Q: How does a binder hold a helical surface where many acidic side chains lie beside aromatic and aliphatic ones? Covering a charge costs it water, so the partner must offer something in return. The target here is an HTH tetR-type domain-containing protein from Actinomycetes, and the binder is a nanobody.

Target: MSTDATPATDTRELIVAAAFTCFGRQGLQKATIVDIAKQAGVSRSTIYEYFSDKAAIVEACAEHASERFYREMAKAMDRGGTLEERLCAAAVFVTQARRVIASEKYFDEDAISLLLTKDAAVLLRECVEFFAPYLAAARLTGEVRKDLDVEAAGEWFARILFSLFSTPSPTLNLDDPDVTAEFVRAHVVRGFASERPRRR

Starting nanobody: EVQLVESGGGVVQPGGSLRLSCAASGFISFDGFTYWYRQAAGIERELIAAIYGSGSTAYVDSVKGRFTISRDNSENTMYLQMNSLRAEDTGLYYCATIVYGEDRSFETYWGQGTLVTVSS

Structure prediction before any mutation:
């Protein structure tokens, strides 16, 4: 990261980065404040200036991971020229991110399943909030029907993304980006579209 | 910690033009999805223009063809070029963007607004 950043911000970020390294190497349960301090090159006392306990560090890591996840998803969505293309890109990003996460040494499918059920309300709200501006802007361009309930549509799409992330398909190869994109286009977001003339 | 500062508002005759600017400071970048809102007296803010990370744009019908949203990533600045101004364009103009907050939520950040008055 930049060496000209604010010292306090740099130290907190160093601790979070060190925690990610420790969690990836040893697992969440085994990594200790001492391990994190050693990895970050700071004292335990310095850790406690920024974080009350390990749980606070874990939460900071989760916040950082979510921020990065949505930032990278937005970049993938930017390749699309229409709302439909952007939402298909988001779904593909989600299925590809699952594959990367599943290959991590300390990846635990049971822990991810628990997160998606235990913190589900927070995660769902976060996702709905992320998509809301995309849907609102698409109403300006006439890409979506004028009576679309943006909040409900966003929740619908977010719920489908969670499903694509967590649940293997019995009939489709969702690892194939084209299959995932077609599924979303044909079955997930079809009802968002503006009314079209019925002939021609 | 994050600031959006609008400028370029003023008084102009009907048919005139203005260019509004919105400068971002802190960790905000206009590389992503950003907007302009307008608020006339006694009315709720309305979304009038948006620009996507790709550079694609969207406009409400009442400004389409007259207003152009753009940005300069090298100066971290967003613009609204307003042409053929009408009396009903009078209002406070805000830039806005959405940022991932530290409390696990997306938050909309607003500038203070810049006043545009179209008067004969």
């Amino acid at each position: 990261m930049s060496t000209d950043a604010t010292p306090a911000t740099d130290t907190r970020e160093l601790i979070v980065a060190a925690a990610f390294t420790c969690f990836g190497r040893q697992g969440l349960q085994k990594a200790t404040i001492v391990d994190i301090a050693k990895q970050a090159g700071v004292s335990r006392s310095t850790i406690y200036e920024y974080f009350s306990d390990k749980a606070a560090i874990v939460e900071a890591c989760a916040e950082h991971a979510s921020e990065r996840f949505y930032r990278e998803m937005a970049k993938a969505m930017d390749r699309g020229g229409t709302l439909e293309e952007r939402l298909c890109a988001a779904a593909v990003f989600v299925t590809q991110a699952r594959r990367v996460i599943a290959s991590e040494k300390y990846f635990d499918e049971d822990a991810i399943s628990l997160l998606l059920t235990k913190d589900a309300a927070v995660l769902l709200r976060e996702c709905v909030e992320f998509f809301a501006p995309y849907l609102a802007a698409a109403r300006l361009t006439g890409e979506v029907r004028k009576d679309l309930d943006v909040e409900a549509a966003g929740e619908w799409f977010a719920r489908i993304l969670f499903s694509l992330f967590s649940t293997p398909s019995p009939t489709l190869n969702l690892d194939d980006p084209d299959v995932t994109a077609e599924f979303v286009r044909a079955h997930v977001v079809r009802g968002f579209a503006s009314e079209r003339p019925r002939r021609r | 910690e994050v600031q959006l500062v609008e400028s370029g508002g003023g008084v102009v005759q009907p048919g005139g033009s203005l260019r509004l600017s919105c400068a971002a400071s802190g960790f905000i970048s206009f590389d992503g999805f950003t907007y302009w809102y307008r608020q006339a007296a006694g009315i709720e803010r309305e979304l009038i223009a948006a620009i996507y990370g790709s550079g694609s744009t969207a406009y409400v019908d009442s400004v389409k063809g007259r207003f152009t949203i753009s940005r300069d990533n090298s100066e971290n600045t967003m613009y609204l070029q307003m042409n053929s101004l009408r009396a009903e364009d009078t209002g406070l103009y805000y830039c806005a963007t959405i940022v991932y907050g530290e409390d696990r939520s997306f938050e909309t950040y607003w500038g203070q607004g810049t006043l545009v008055t179209v008067s004969s």

A: Every structure and binding effect here is a computed prediction, not a measurement. Numbering is sequential along each chain, with no antibody scheme.

Initially, the binder's CDR3 sets Y100 and R104 among target glutamates, and F106 against target Y70 and F130. Binder F33 in CDR1 and Y52 in CDR2 meet target Y134, while the framework covers target L140.

Q: Does the I98->L + R104->L variant retain less affinity than the start?

A: Yes, it is predicted to retain far less. In CDR3, I98 originally rests on target P133, and R104 forms salt bridges with target E59 and E126. Leucine cannot pair with those acids, a plausible cause, but the variant cannot be placed reliably, so its contacts are unknown.

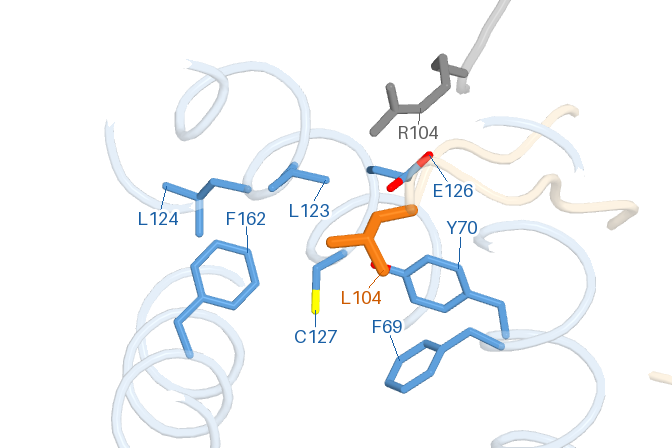
R104->L laid onto the earlier pose near target Y70, L123 and E126, with the old side chain gray, the new one orange and target residues blue. Here and below, any dashes link polar atoms that lie close in one sampled model; the text counts only contacts that most of the models share.

Q: In which direction does E102->R + D103->G push binding?

A: Upward in the prediction, making this the best design so far. In CDR3, E102 only grazes target E63, and D103 has no steady partner. Now G103 hydrogen-bonds to E63 through its backbone, and R102 lies against target R12 despite their like charges. Removing acids near an acidic surface probably helps, though neither swap is isolated.

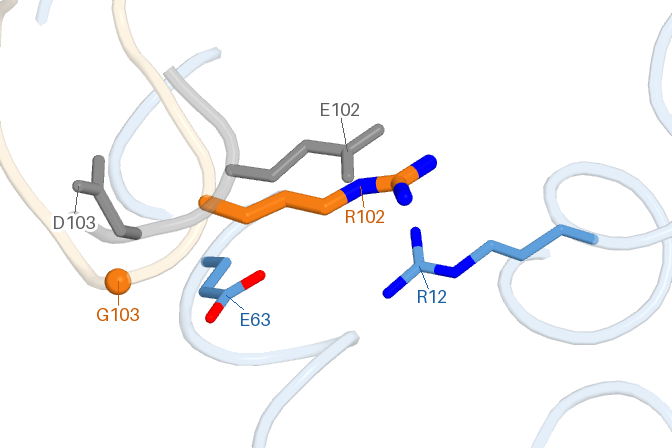
E102->R + D103->G with target R12 and E63.

Q: Does binding rise after Y35->R + R102->G?

A: No, predicted binding stays about flat, and neither swap is kept. In CDR1, arginine makes less contact with target P133 than tyrosine does. G102 leaves target R12, and binder G103 loses its bond to target E63. New backbone hydrogen bonds from binder F33 and S54 to target D78 may compensate.

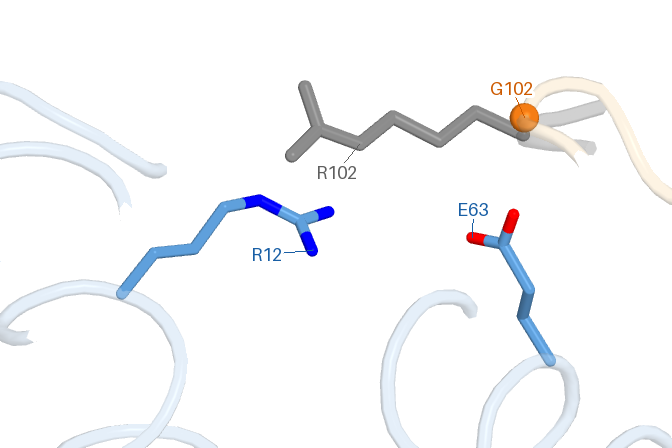
R102->G with target R12 and E63.

Q: Would G103->A + R104->M strengthen the grip?

A: No, the modelled grip is far weaker. Binder A103 lacks the backbone bond to target E63, and neutral M104 gives up salt bridges to target E59 and D119. The pose shifts, and binder Y100 loses its hydrogen bond to target E126. The missing charge may unsettle the whole loop.

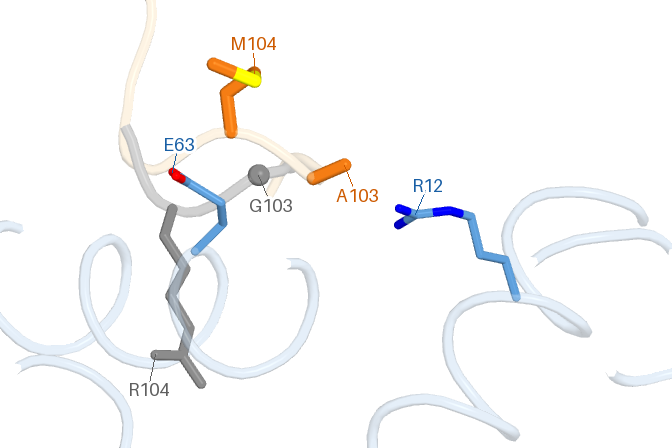
G103->A + R104->M near target R12 and E63, with the old binder laid onto the new pose.

Q: Should Y59->W + G103->K + R104->Y + F106->L be considered a gain-of-binding variant?

A: No, it is predicted to lose binding. Position 59 in CDR2 skims target L140 either way. Binder K103 leans on target E63 without the backbone bond, and Y104 finds no steady partner. L106 keeps target Y70 and F130 but drops a backbone bond to target E129. With the pose shifting too, no single swap can be blamed.

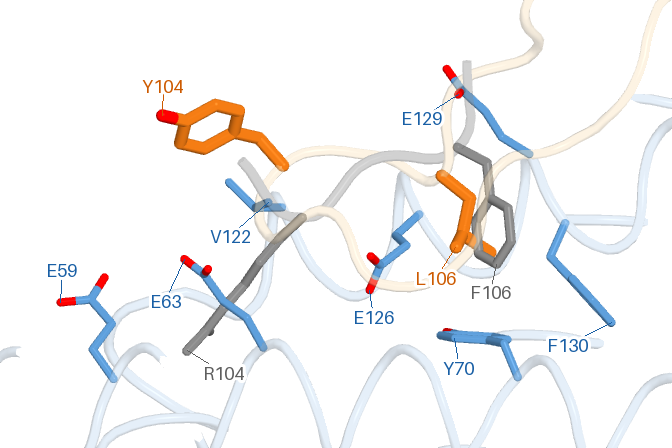
R104->Y + F106->L with target E59, E63, Y70, E129 and F130.

Q: If we make T34->N + R102->P + G103->P + F106->V, do we lose affinity?

A: No, predicted affinity is roughly kept, though the best design so far stands. Position 34 in CDR1 has no steady contact either way. The prolines give up contact with target R12 and the bond to target E63. V106 still meets target Y70 and F130 but leaves E129. Binder Y100 trades its bond to target E126 for contact with Y70 and R71, perhaps offsetting the losses.

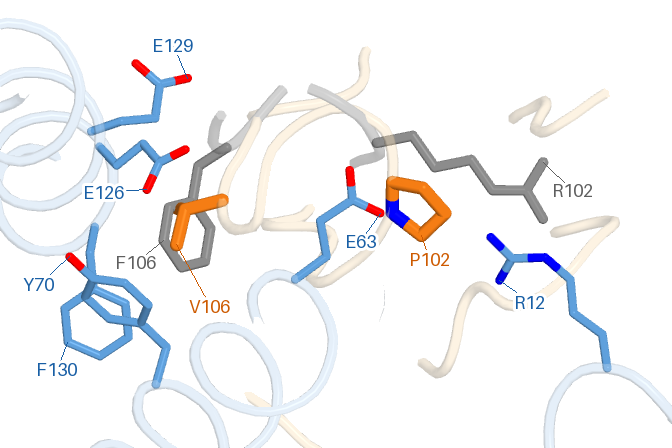
R102->P + F106->V with target R12, E63, Y70 and F130.

Q: Does Y35->K + G103->V retain less affinity than the best design so far?

A: Yes, much less, by the prediction. Lysine only brushes target P133, where the tyrosine ring sits snugly, and V103 loses hold of target E63. Binder F33 and A58 also part from target A137 and L140, respectively. Other designs change positions 35 and 103 at little cost, so the contacts do not fully explain this drop.

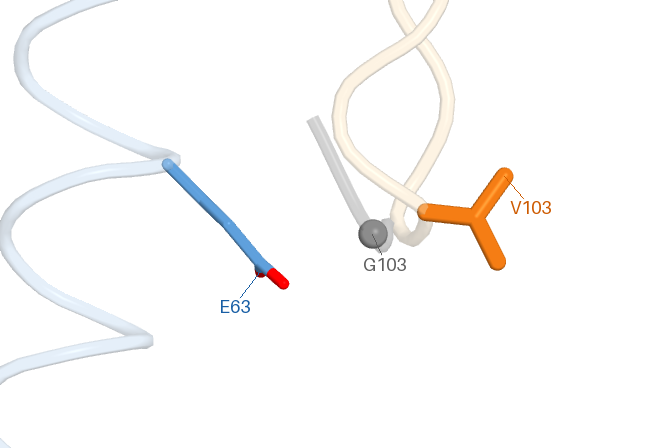
G103->V with target E63.

Q: Which way does G53->E + I98->V push binding?

A: Upward, as computed, and both swaps carry forward. In CDR2, glycine hardly reaches the target, whereas E53 lies against target A74 and hydrogen-bonds to target Y134, albeit near the like charge of D78. The smaller V98 loosens contact with target P133. Filling the space at 53 may be the benefit, but the swaps are not separated.

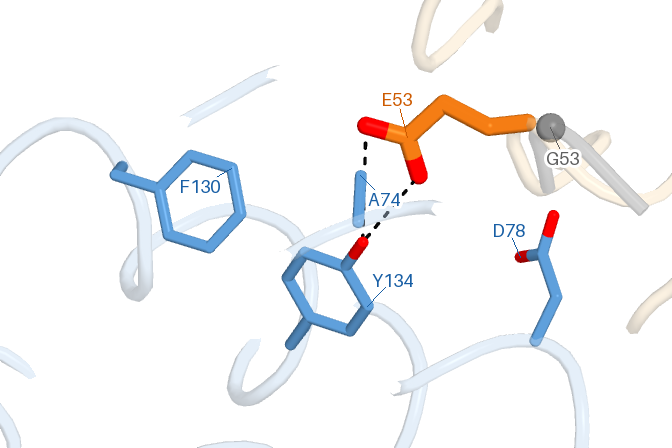
G53->E with target A74, D78, F130 and Y134.

Q: Does binding rise after E53->R + S56->K + T57->G + E107->R?

A: Yes, predicted binding rises, and this becomes the best design so far. R53 keeps target A74 and replaces the repulsion with target D78 by a salt bridge, a likely contributor. K56 brings a like charge near target R86, which serine only grazes, yet binder Y52 gains a hydrogen bond to R86. Positions 57 and 107 have no steady contact before or after.

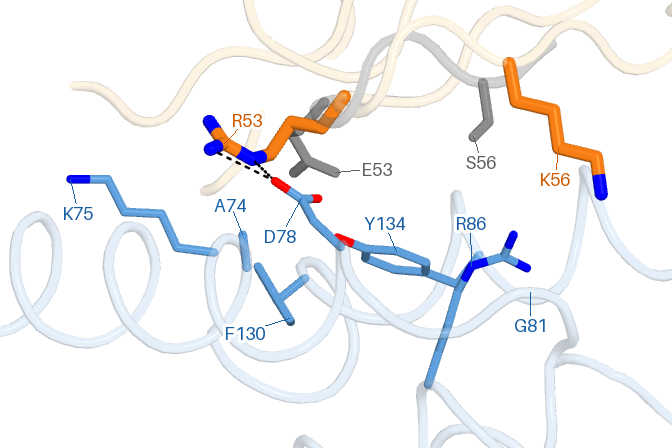
E53->R + S56->K with target A74, D78 and R86.

Q: Would S54->D + F106->R strengthen the grip?

A: No, the predicted grip weakens sharply. In CDR2, D54 gains a salt bridge to target R86 but presses against acidic D78, which serine merely skims. R106 still touches target E129 but loses the backbone bond there, along with target Y70 and F130. A charged side chain probably suits that aromatic patch poorly.

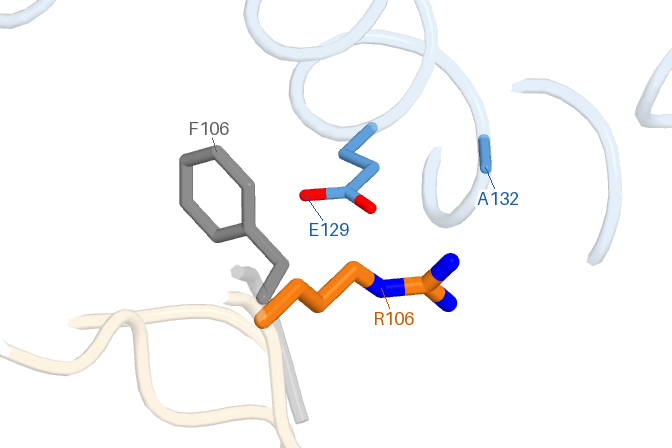
F106->R near target E129 and A132, with the old binder laid onto the new pose.

Q: Is S54->D + F106->V a gain-of-binding variant?

A: No, it shows a large computed loss. D54 scarcely reaches target R86, and V106 keeps target Y70 and F130 without the backbone bond to E129. Binder Y52 and Y100 lose their hydrogen bonds to target R86 and E126, respectively, suggesting that the cost spreads beyond the swapped positions.

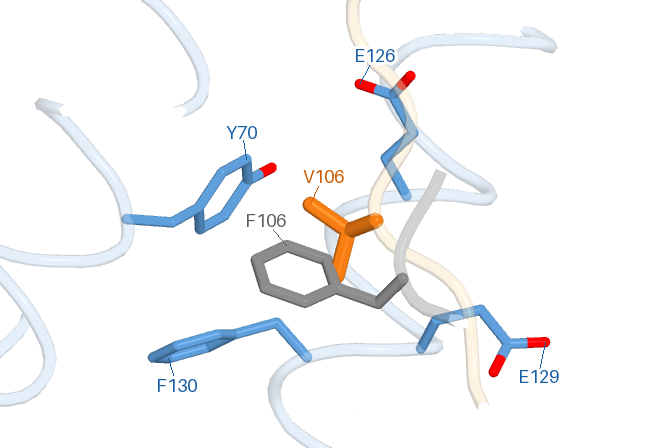
F106->V with target Y70, E126, E129 and F130.

Q: If we make F33->W + R53->W, do we lose affinity?

A: Yes, predicted affinity falls steeply. W33 keeps target P133 and Y134 but loses A137. W53 spreads over target Y70, R71, A74 and F130, giving up the D78 salt bridge, and binder R104 loses its bridge to target E126. The added aromatic surface apparently cannot replace those charge pairs.

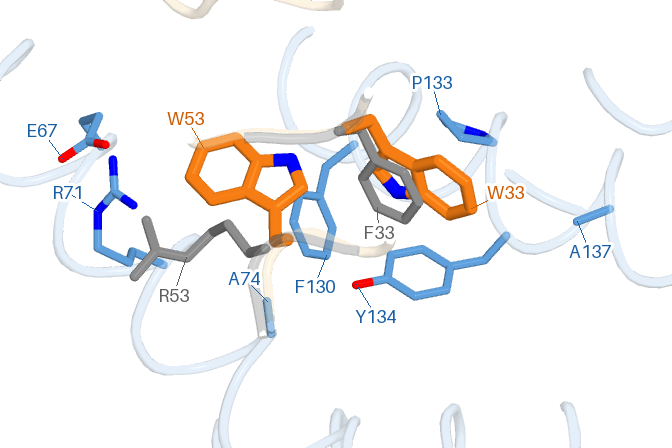
F33->W + R53->W near target R71, A74, P133 and Y134, with the old binder laid onto the new pose.

Q: Does Y100->I + F106->Y retain less affinity?

A: Yes, far less is expected. Isoleucine lacks the ring that Y100 lays against target S66 and E67, and the hydroxyl suited to target E126. Tyrosine at 106 adds a polar group to a ring that meets target Y70 and F130. Either could matter, but no dependable binding arrangement emerges to show how.

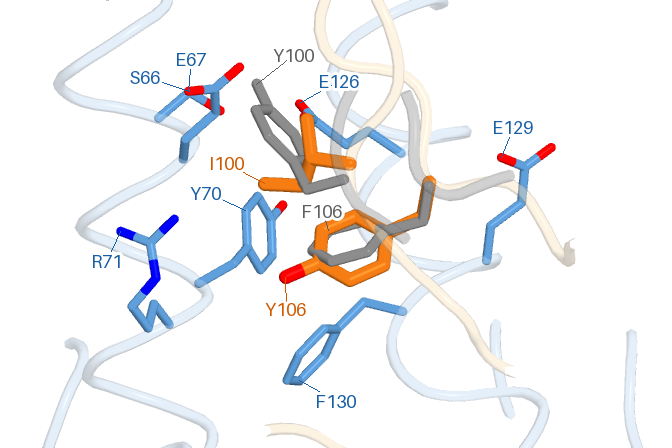
Y100->I + F106->Y with target S66, E67, Y70, E126 and F130.

Q: In which direction does R102->P + F106->V push binding?

A: Far downward in the prediction. P102 leaves target R12 and just brushes E67. V106 keeps target Y70 and F130 but loses E129, while binder Y52 and Y100 lose their hydrogen bonds. Both swaps appear in an earlier, roughly neutral design, so their cost seems to depend on the surrounding sequence.

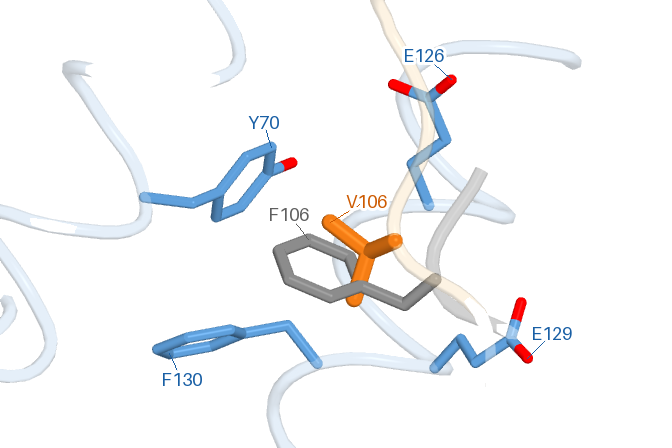
F106->V with target Y70, E126, E129 and F130.

Q: Does binding rise after Y100->F + R104->E?

A: No, modelled binding falls a long way. F100 keeps target S66 and E67 but, lacking the hydroxyl, loses the bond to E126. E104 forfeits arginine's salt bridges to target E59, D119 and E126 and only grazes E63, probably repelled by the acids.

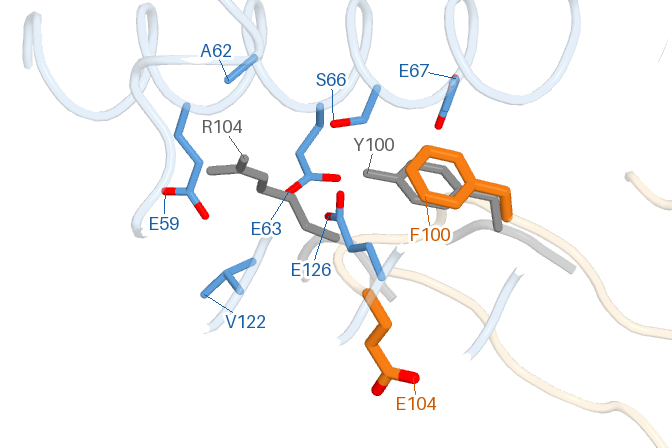
Y100->F + R104->E with target E59, E63, S66, E67 and E126.

Q: Which design is best overall?

A: The one carrying G53->R + S56->K + T57->G + I98->V + E102->R + D103->G + E107->R. It is predicted to bind far better than the start, with a confidently modelled interface.

Its sequence: EVQLVESGGGVVQPGGSLRLSCAASGFISFDGFTYWYRQAAGIERELIAAIYRSGKGAYVDSVKGRFTISRDNSENTMYLQMNSLRAEDTGLYYCATVVYGRGRSFRTYWGQGTLVTVSS

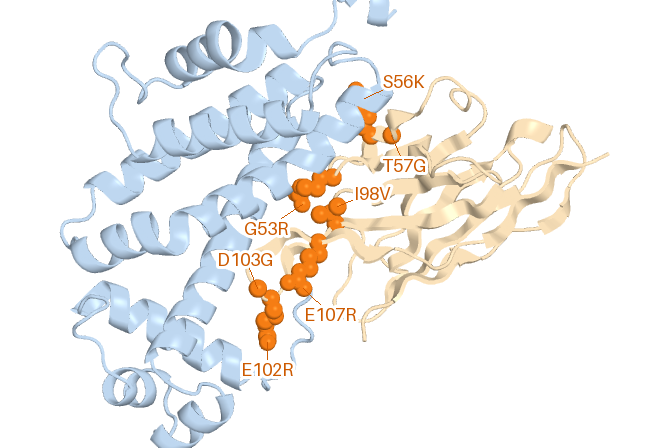
The final complex, with the target pale blue, the binder pale orange and side chains that differ from the start as orange spheres.

Q: What does this target want from a binder?

A: The predictions favor positive charge facing its acids: binder R104 at target E59, D119 and E126, and binder R53 at target D78. They favor aromatic side chains alongside: F33 and Y35 on target P133, F106 on target Y70 and F130, and tyrosines at 52 and 100 that hydrogen-bond to target R86 and E126. Glycine at 103 offers its backbone to target E63, and the nonpolar framework residues L47 and V60 cover target L140.

Because the swaps come in groups, these preferences are inferences. Every design replacing R104 or Y100 fares worse, as does each with aspartate at 54 or with tryptophans at both 33 and 53. Replacing F106 usually accompanies a predicted loss too, so those are the changes to avoid.